# Ranking minibinder variants against a YbjN domain-containing protein

The target is a YbjN domain-containing protein from Chlamydiia: MIPLSLDSLYDYLTSQSIDVKRQIETDQLYVLFKVQDQEFPVFLRSIDDGELIQLLAFIPISLESKTIPEVARLLHLFNKEIDIPGFGMDEKAKVVFYRVVLPAIEGQVSGEIIGGYINSIKVITETFFPVIAAVVSGTATFSEIVKKANEMDADR

The starting minibinder is: GEERREEARKILRKWAAGHLDDMPEEELKELIEKIIDAFERAGDETELELYITFMQFFNDYLFGR

In silico complex, binder last:
């Protein structure tokens, strides 16, 4: 357990060879990953007067109004399937994100759990990004994704 | 320099388009200057660093306070 502070998180994550960076003006930490040659940041921020830690990844896609309903259904489906939900979308701001909020206990968090969540966000993004991108672009429909998933479940 | 700041303003307006369309123009101008100020203080003047700085402020816009 470490204090929920950006200095403590920075020191811990750096000690684990995670390339975490800090920007003073926004009082956030971030880790930068790639998916299909696109950069995506995972931000760490203390909120609610140090009671919560937010981990937020912006999925590197360009939402369009016409496919937003399809993407919304897709993210809802994915959130049912993953153990650490979840995906979200802001329709007005046209962004897709993955957001996790964890409580501090007596002002402390587990650095190990935080590091594990950063890795989980990376893996979840890498796994689901191609399907999210296909539905965003209209290359695939939600119904096609569900049909393919059902066919895979029917396989032993 | 002012020439570099103007280039950054153009890039940031391009990135903001479609994402911050409901923000009043005066508020957007103020936000853009804050982002540039933070970007310059970071000392890394790459487009990637400008993008990360933009996204950090965007995080505040979406989920801040």

All structures and binding changes here come from computational prediction, not from measurement.

1. Leu62, in binder helix 3, rests against the target's Phe58 and Asp90. What does L62R do? Predicted affinity falls, and the starting design remains the running best. The arginine cannot be placed with confidence, so the reason is uncertain, but a long, charged side chain may be a poor partner for the aromatic ring.

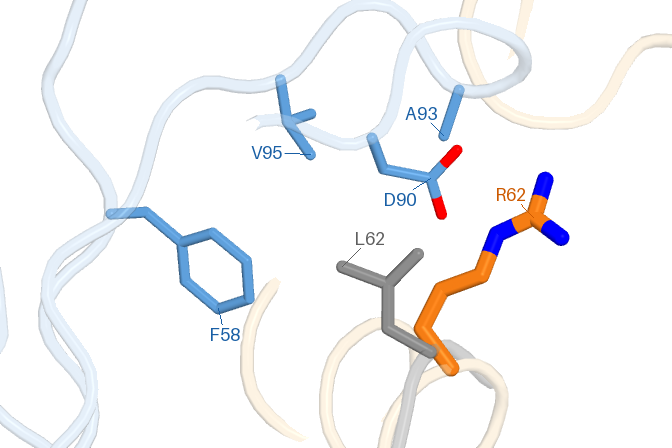
L62R beside target Phe58, Asp90, Ala93 and Val95, with the old side chain gray, the new one orange and target residues blue. The close-ups each come from a single predicted structure, whose polar contacts are dashed; the text counts only contacts that most of the models share.

2. In helix 1, the binder's His19 hydrogen-bonds to the backbone of target Ala93. How does H19L fare? It ranks about the same and is not kept. Leucine loses the bond and only grazes target Ala93 and Val95, which suggests that the bond contributes little net stability here.

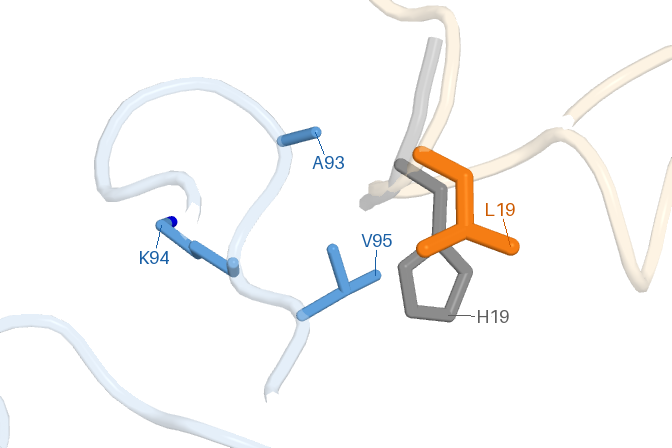
H19L with target Ala93, Lys94 and Val95.

3. Binder Asn59, in helix 3, hydrogen-bonds to target Gln28 and Gln54 and touches Leu56 and Phe58. What follows from N59F? Predicted affinity is essentially unchanged, so asparagine stays. The ring lies against target Phe43, Leu56 and Phe58, but both hydrogen bonds go, as does the backbone bond between binder Gln56 and target Gln28. Nonpolar gains may offset polar losses.

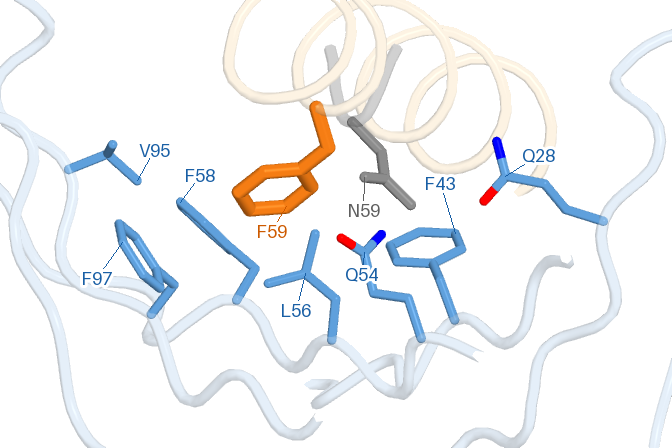
N59F among target Gln28, Phe43, Gln54, Leu56 and Phe58.

4. What about D21P, at a binder loop position with no steady target contact? The variant ranks higher and becomes the running best. Pro21 merely brushes target Lys92, while binder Thr53 loses its hydrogen bond to target Gln23. Contacts do not explain the gain; proline may restrict the loop to a suitable shape.

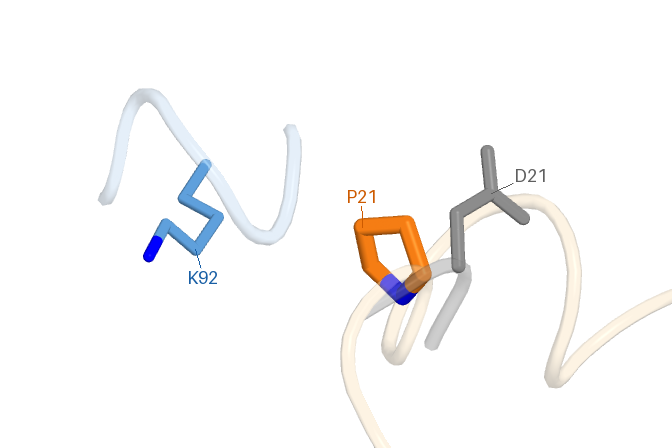
D21P near target Lys92.

5. Gln56 of binder helix 3 meets target Gln23, Thr26, Gln28 and Phe43, with a hydrogen bond to Gln23 and a backbone one to Gln28. How does Q56S compare? Predicted affinity rises sharply, and the substitution joins the running best. Serine gives up the Gln23 bond but keeps the backbone bond and still touches Gln23, Thr26 and Phe43. Binder Phe57 now reaches target Glu25, so the smaller side chain may let the helix settle more comfortably.

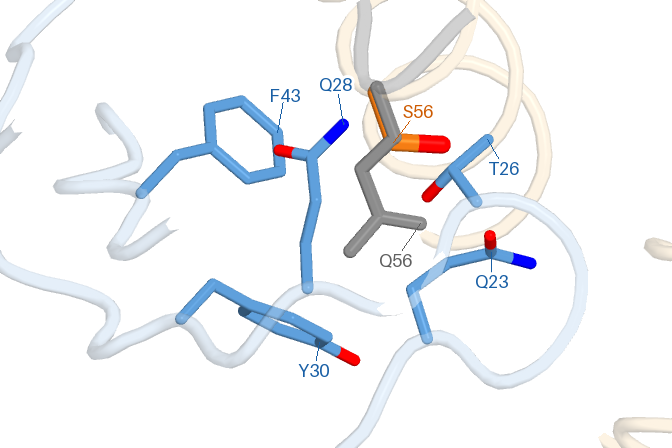
Q56S with target Gln23, Thr26, Gln28, Tyr30 and Phe43.

6. Binder Tyr51, in helix 3, just skims target Pro41. What is the effect of Y51R? The ranking hardly moves, and tyrosine is retained. Arginine finds no lasting partner, although binder Met55 gains contact with target Pro41 and binder Asp60 bonds to target Gln28. The position seems peripheral.

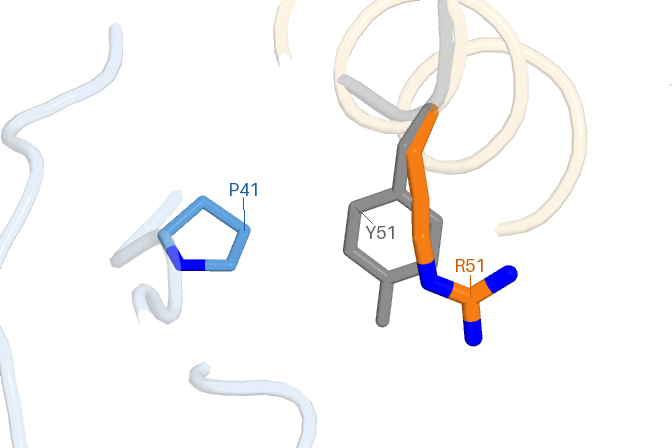
Y51R near target Pro41.

7. The binder's loop residue Asp22 forms a salt bridge with target Lys92. Where does D22Q rank? About level with the running best, which stands. Gln22 makes no steady contact, while binder Asp60 gains a hydrogen bond to target Gln28. That bond may compensate, or the bridge may be worth little in competition with water.

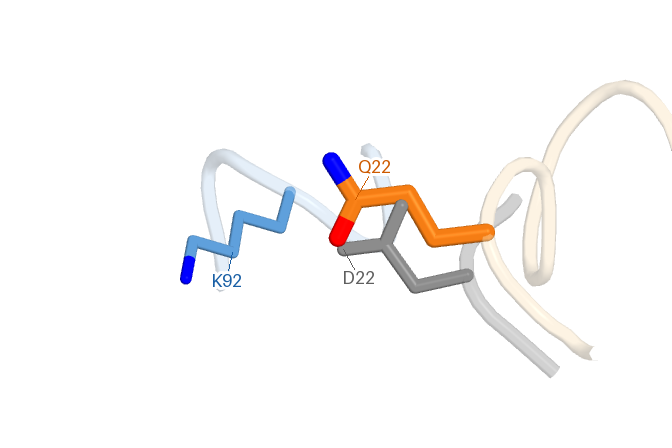
D22Q beside target Lys92.

8. Binder His19 bonds to the backbone of target Ala93 and touches Val95, while Phe63, in binder helix 3, nestles against target Leu56, Phe97 and Arg99. What happens with H19L/F63E? The pair is predicted to destabilize the complex greatly and is dropped. Leu19 keeps only the Val95 contact, and Glu63 leaves the ring's partners for target Arg45. Since H19L was neutral earlier, suspicion falls on F63E, though this variant cannot separate them.

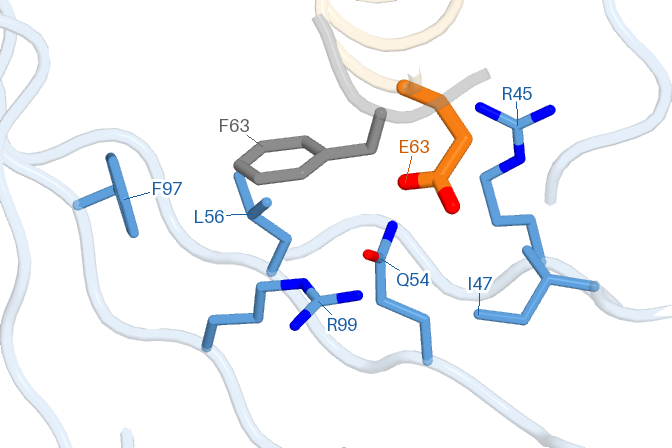
F63E, from H19L/F63E, with target Arg45, Leu56, Phe97 and Arg99.

9. And F63E alone, replacing the ring that meets target Leu56, Phe97 and Arg99? Predicted affinity is lower, so Phe63 stays. Glutamate touches target Arg45 and hydrogen-bonds to Gln54, which loses its bond to binder Asn59. These polar contacts apparently cannot replace aromatic packing. The pair fared worse still, hinting that His19 matters more once Phe63 is gone.

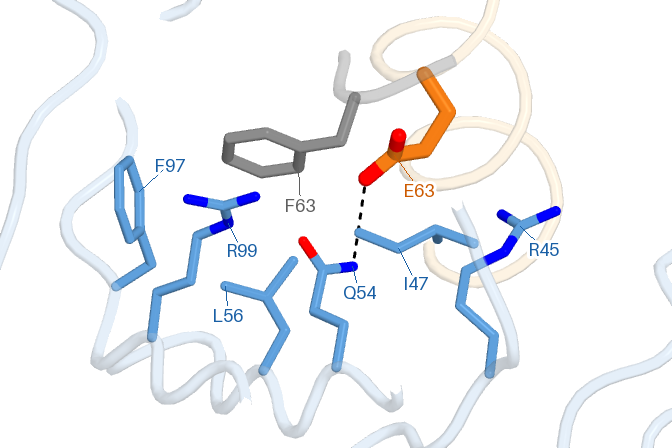
F63E with target Arg45, Gln54, Leu56, Phe97 and Arg99.

10. Gly18, in binder helix 1, makes only glancing contact with target Lys92, Ala93 and Lys94. What does G18I bring? It is predicted to stabilize the complex and is carried forward. Isoleucine leans on target Lys94, plausibly along the hydrocarbon part of that side chain. Replacing a flexible glycine may also steady the helix.

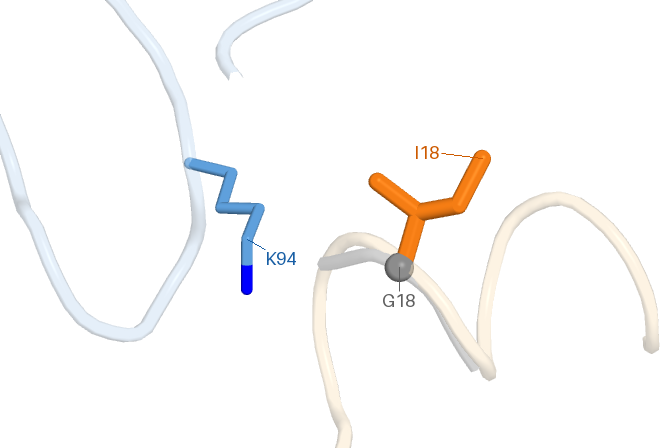
G18I beside target Lys94.

11. In binder helix 3, Met55 lies against target Phe43 and Phe58, and Phe63 against target Leu56, Phe97 and Arg99. How does M55F/F63Q fare? Predicted affinity falls steeply, and neither substitution is kept. Phe55 retains methionine's partners, whereas Gln63 trades the ring's contacts for a hydrogen bond to target Gln54. Lost packing is a likely cause, but either substitution could contribute.

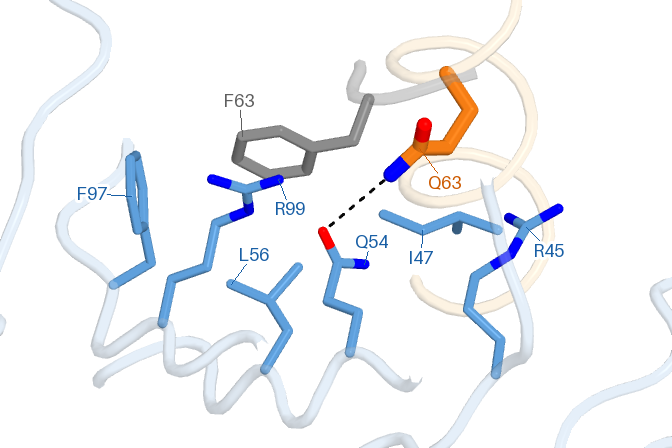
F63Q, from M55F/F63Q, with target Gln54, Leu56, Phe97 and Arg99.

12. Binder Leu48, in helix 3, touches target Glu39. What comes of L48Q? Predicted affinity holds roughly steady, and leucine remains. Glutamine keeps the contact and adds a hydrogen bond to Glu39. Losses elsewhere may cancel the benefit: binder Ile52 parts from target Phe43, and binder Ser56 loses its contact with target Thr26 and a bond to Gln23 that it makes in the running best.

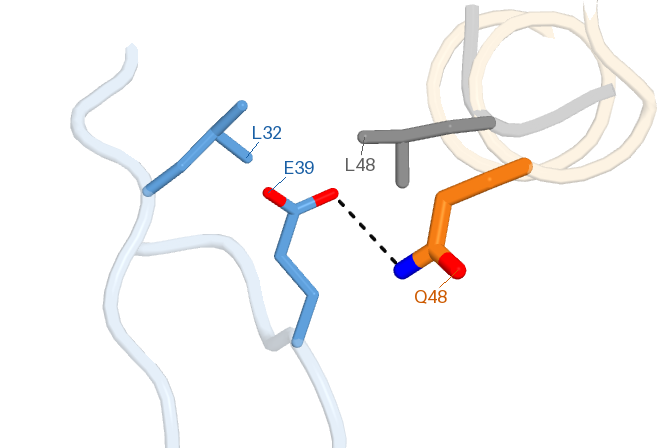
L48Q with target Leu32 and Glu39.

13. What does F63Q do by itself, where the binder's ring meets target Leu56, Phe97 and Arg99? The variant ranks lower and is set aside. Gln63 again bonds to target Gln54 while binder Asn59 stops doing so, and binder Gly64 loses a backbone bond to target Arg45. Neutral glutamine falls short as glutamate does, pointing to the missing ring more than to charge. The steeper fall of M55F/F63Q suggests that M55F adds a cost, at least in that pairing.

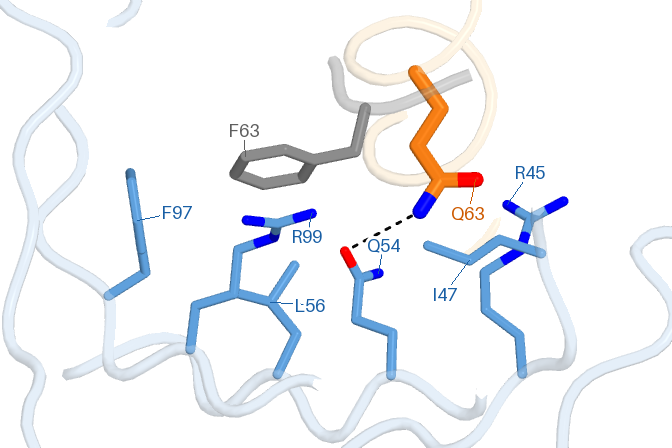
F63Q with target Arg45, Gln54, Leu56, Phe97 and Arg99.

14. Along binder helix 3, Leu48 touches target Glu39, and Ile52 fits among target Tyr30, Leu32, Pro41 and Phe43. How does L48H/I52M compare? Its predicted affinity is lower, leaving the running best unchanged. His48 adds a hydrogen bond to Glu39, but Met52 holds only Leu32 and Pro41. Branched isoleucine may fill this patch better than flexible methionine, although neither substitution is tested alone.

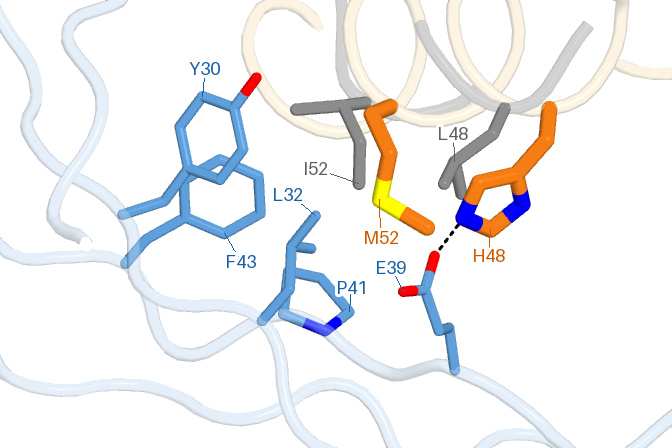
L48H/I52M with target Tyr30, Leu32, Glu39, Pro41 and Phe43.

15. The binder's loop residue Asp44 has no steady partner on the target, and its Phe58, in helix 3, contacts the target's Phe58, Ala93 and Val95. What results from D44G/F58L? Predicted affinity rises, and both substitutions enter the running best. Gly44 makes no steady contact, and Leu58 keeps only target Phe58. Binder Leu62 shifts from target Asp90 to Ala93, and binder Arg65 reaches target Ile47 and Asp48. A smaller side chain or a more pliable loop might reseat the helix, but the credit cannot be divided.

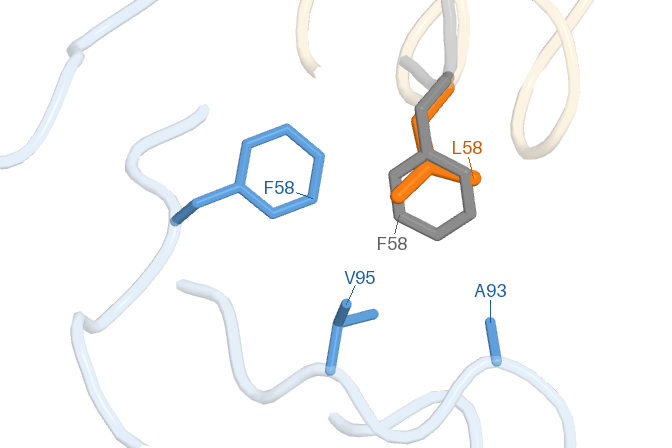
Binder F58L, from D44G/F58L, with target Phe58, Ala93 and Val95.

16. Binder Thr53, in helix 3, scarcely reaches target Gln23. What does T53Q change? The variant ranks about the same and is not adopted. The longer side chain hydrogen-bonds to Gln23, but binder Ile52, Ser56 and Arg65 lose contact with target Phe43, Thr26 and Ile47, respectively, which may balance the gain.

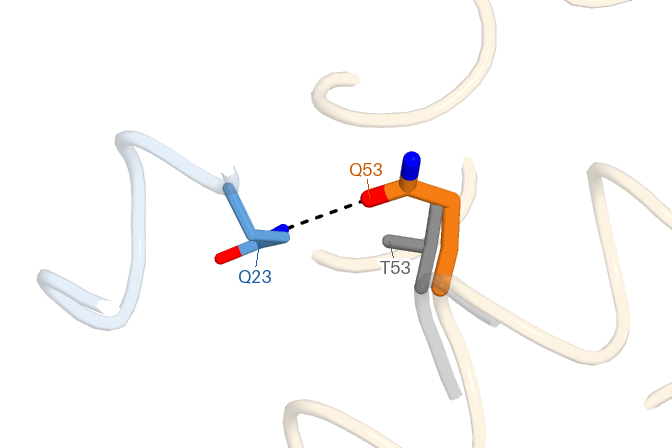
T53Q beside target Gln23.

The best design overall carries G18I/D21P/D44G/Q56S/F58L, ranks far higher than the start and has a confidently predicted interface: GEERREEARKILRKWAAIHLPDMPEEELKELIEKIIDAFERAGGETELELYITFMSFLNDYLFGR

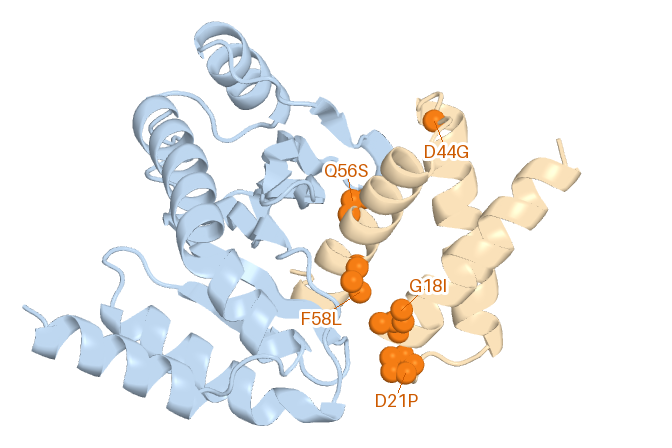
The final complex, with the target pale blue, the binder pale orange and side chains that differ from the start as orange spheres.

The predictions favor a binder that lays nonpolar side chains of helix 3 across the target's strands. The clearest case is binder Phe63, against target Leu56, Phe97 and Arg99. Binder Ile52 covers target Tyr30, Leu32, Pro41 and Phe43, while binder Met55 and Leu58 meet target Phe58, though the evidence at these positions comes only from paired substitutions. Binder position 56 does much better with a small serine than with glutamine, near target Gln23, Thr26 and Gln28. Outside this helix, the predictions prefer isoleucine at binder position 18, beside target Lys94, and proline at loop position 21.

Polar contacts surround this core: binder Asn59 bonds to target Gln28 and Gln54, and binder Asp22, Arg41, Asp60 and Arg65 pair with target Lys92, Glu25, Arg45 and Asp48, respectively. Only the first of those salt bridges is probed, and it appears dispensable. The predictions argue against glutamate or glutamine at binder position 63, arginine at 62 and, less certainly, phenylalanine at 55 or methionine at 52. Extra hydrogen bonds from positions 48 and 53 bring no predicted gain, so close nonpolar fit appears to be the first thing to preserve.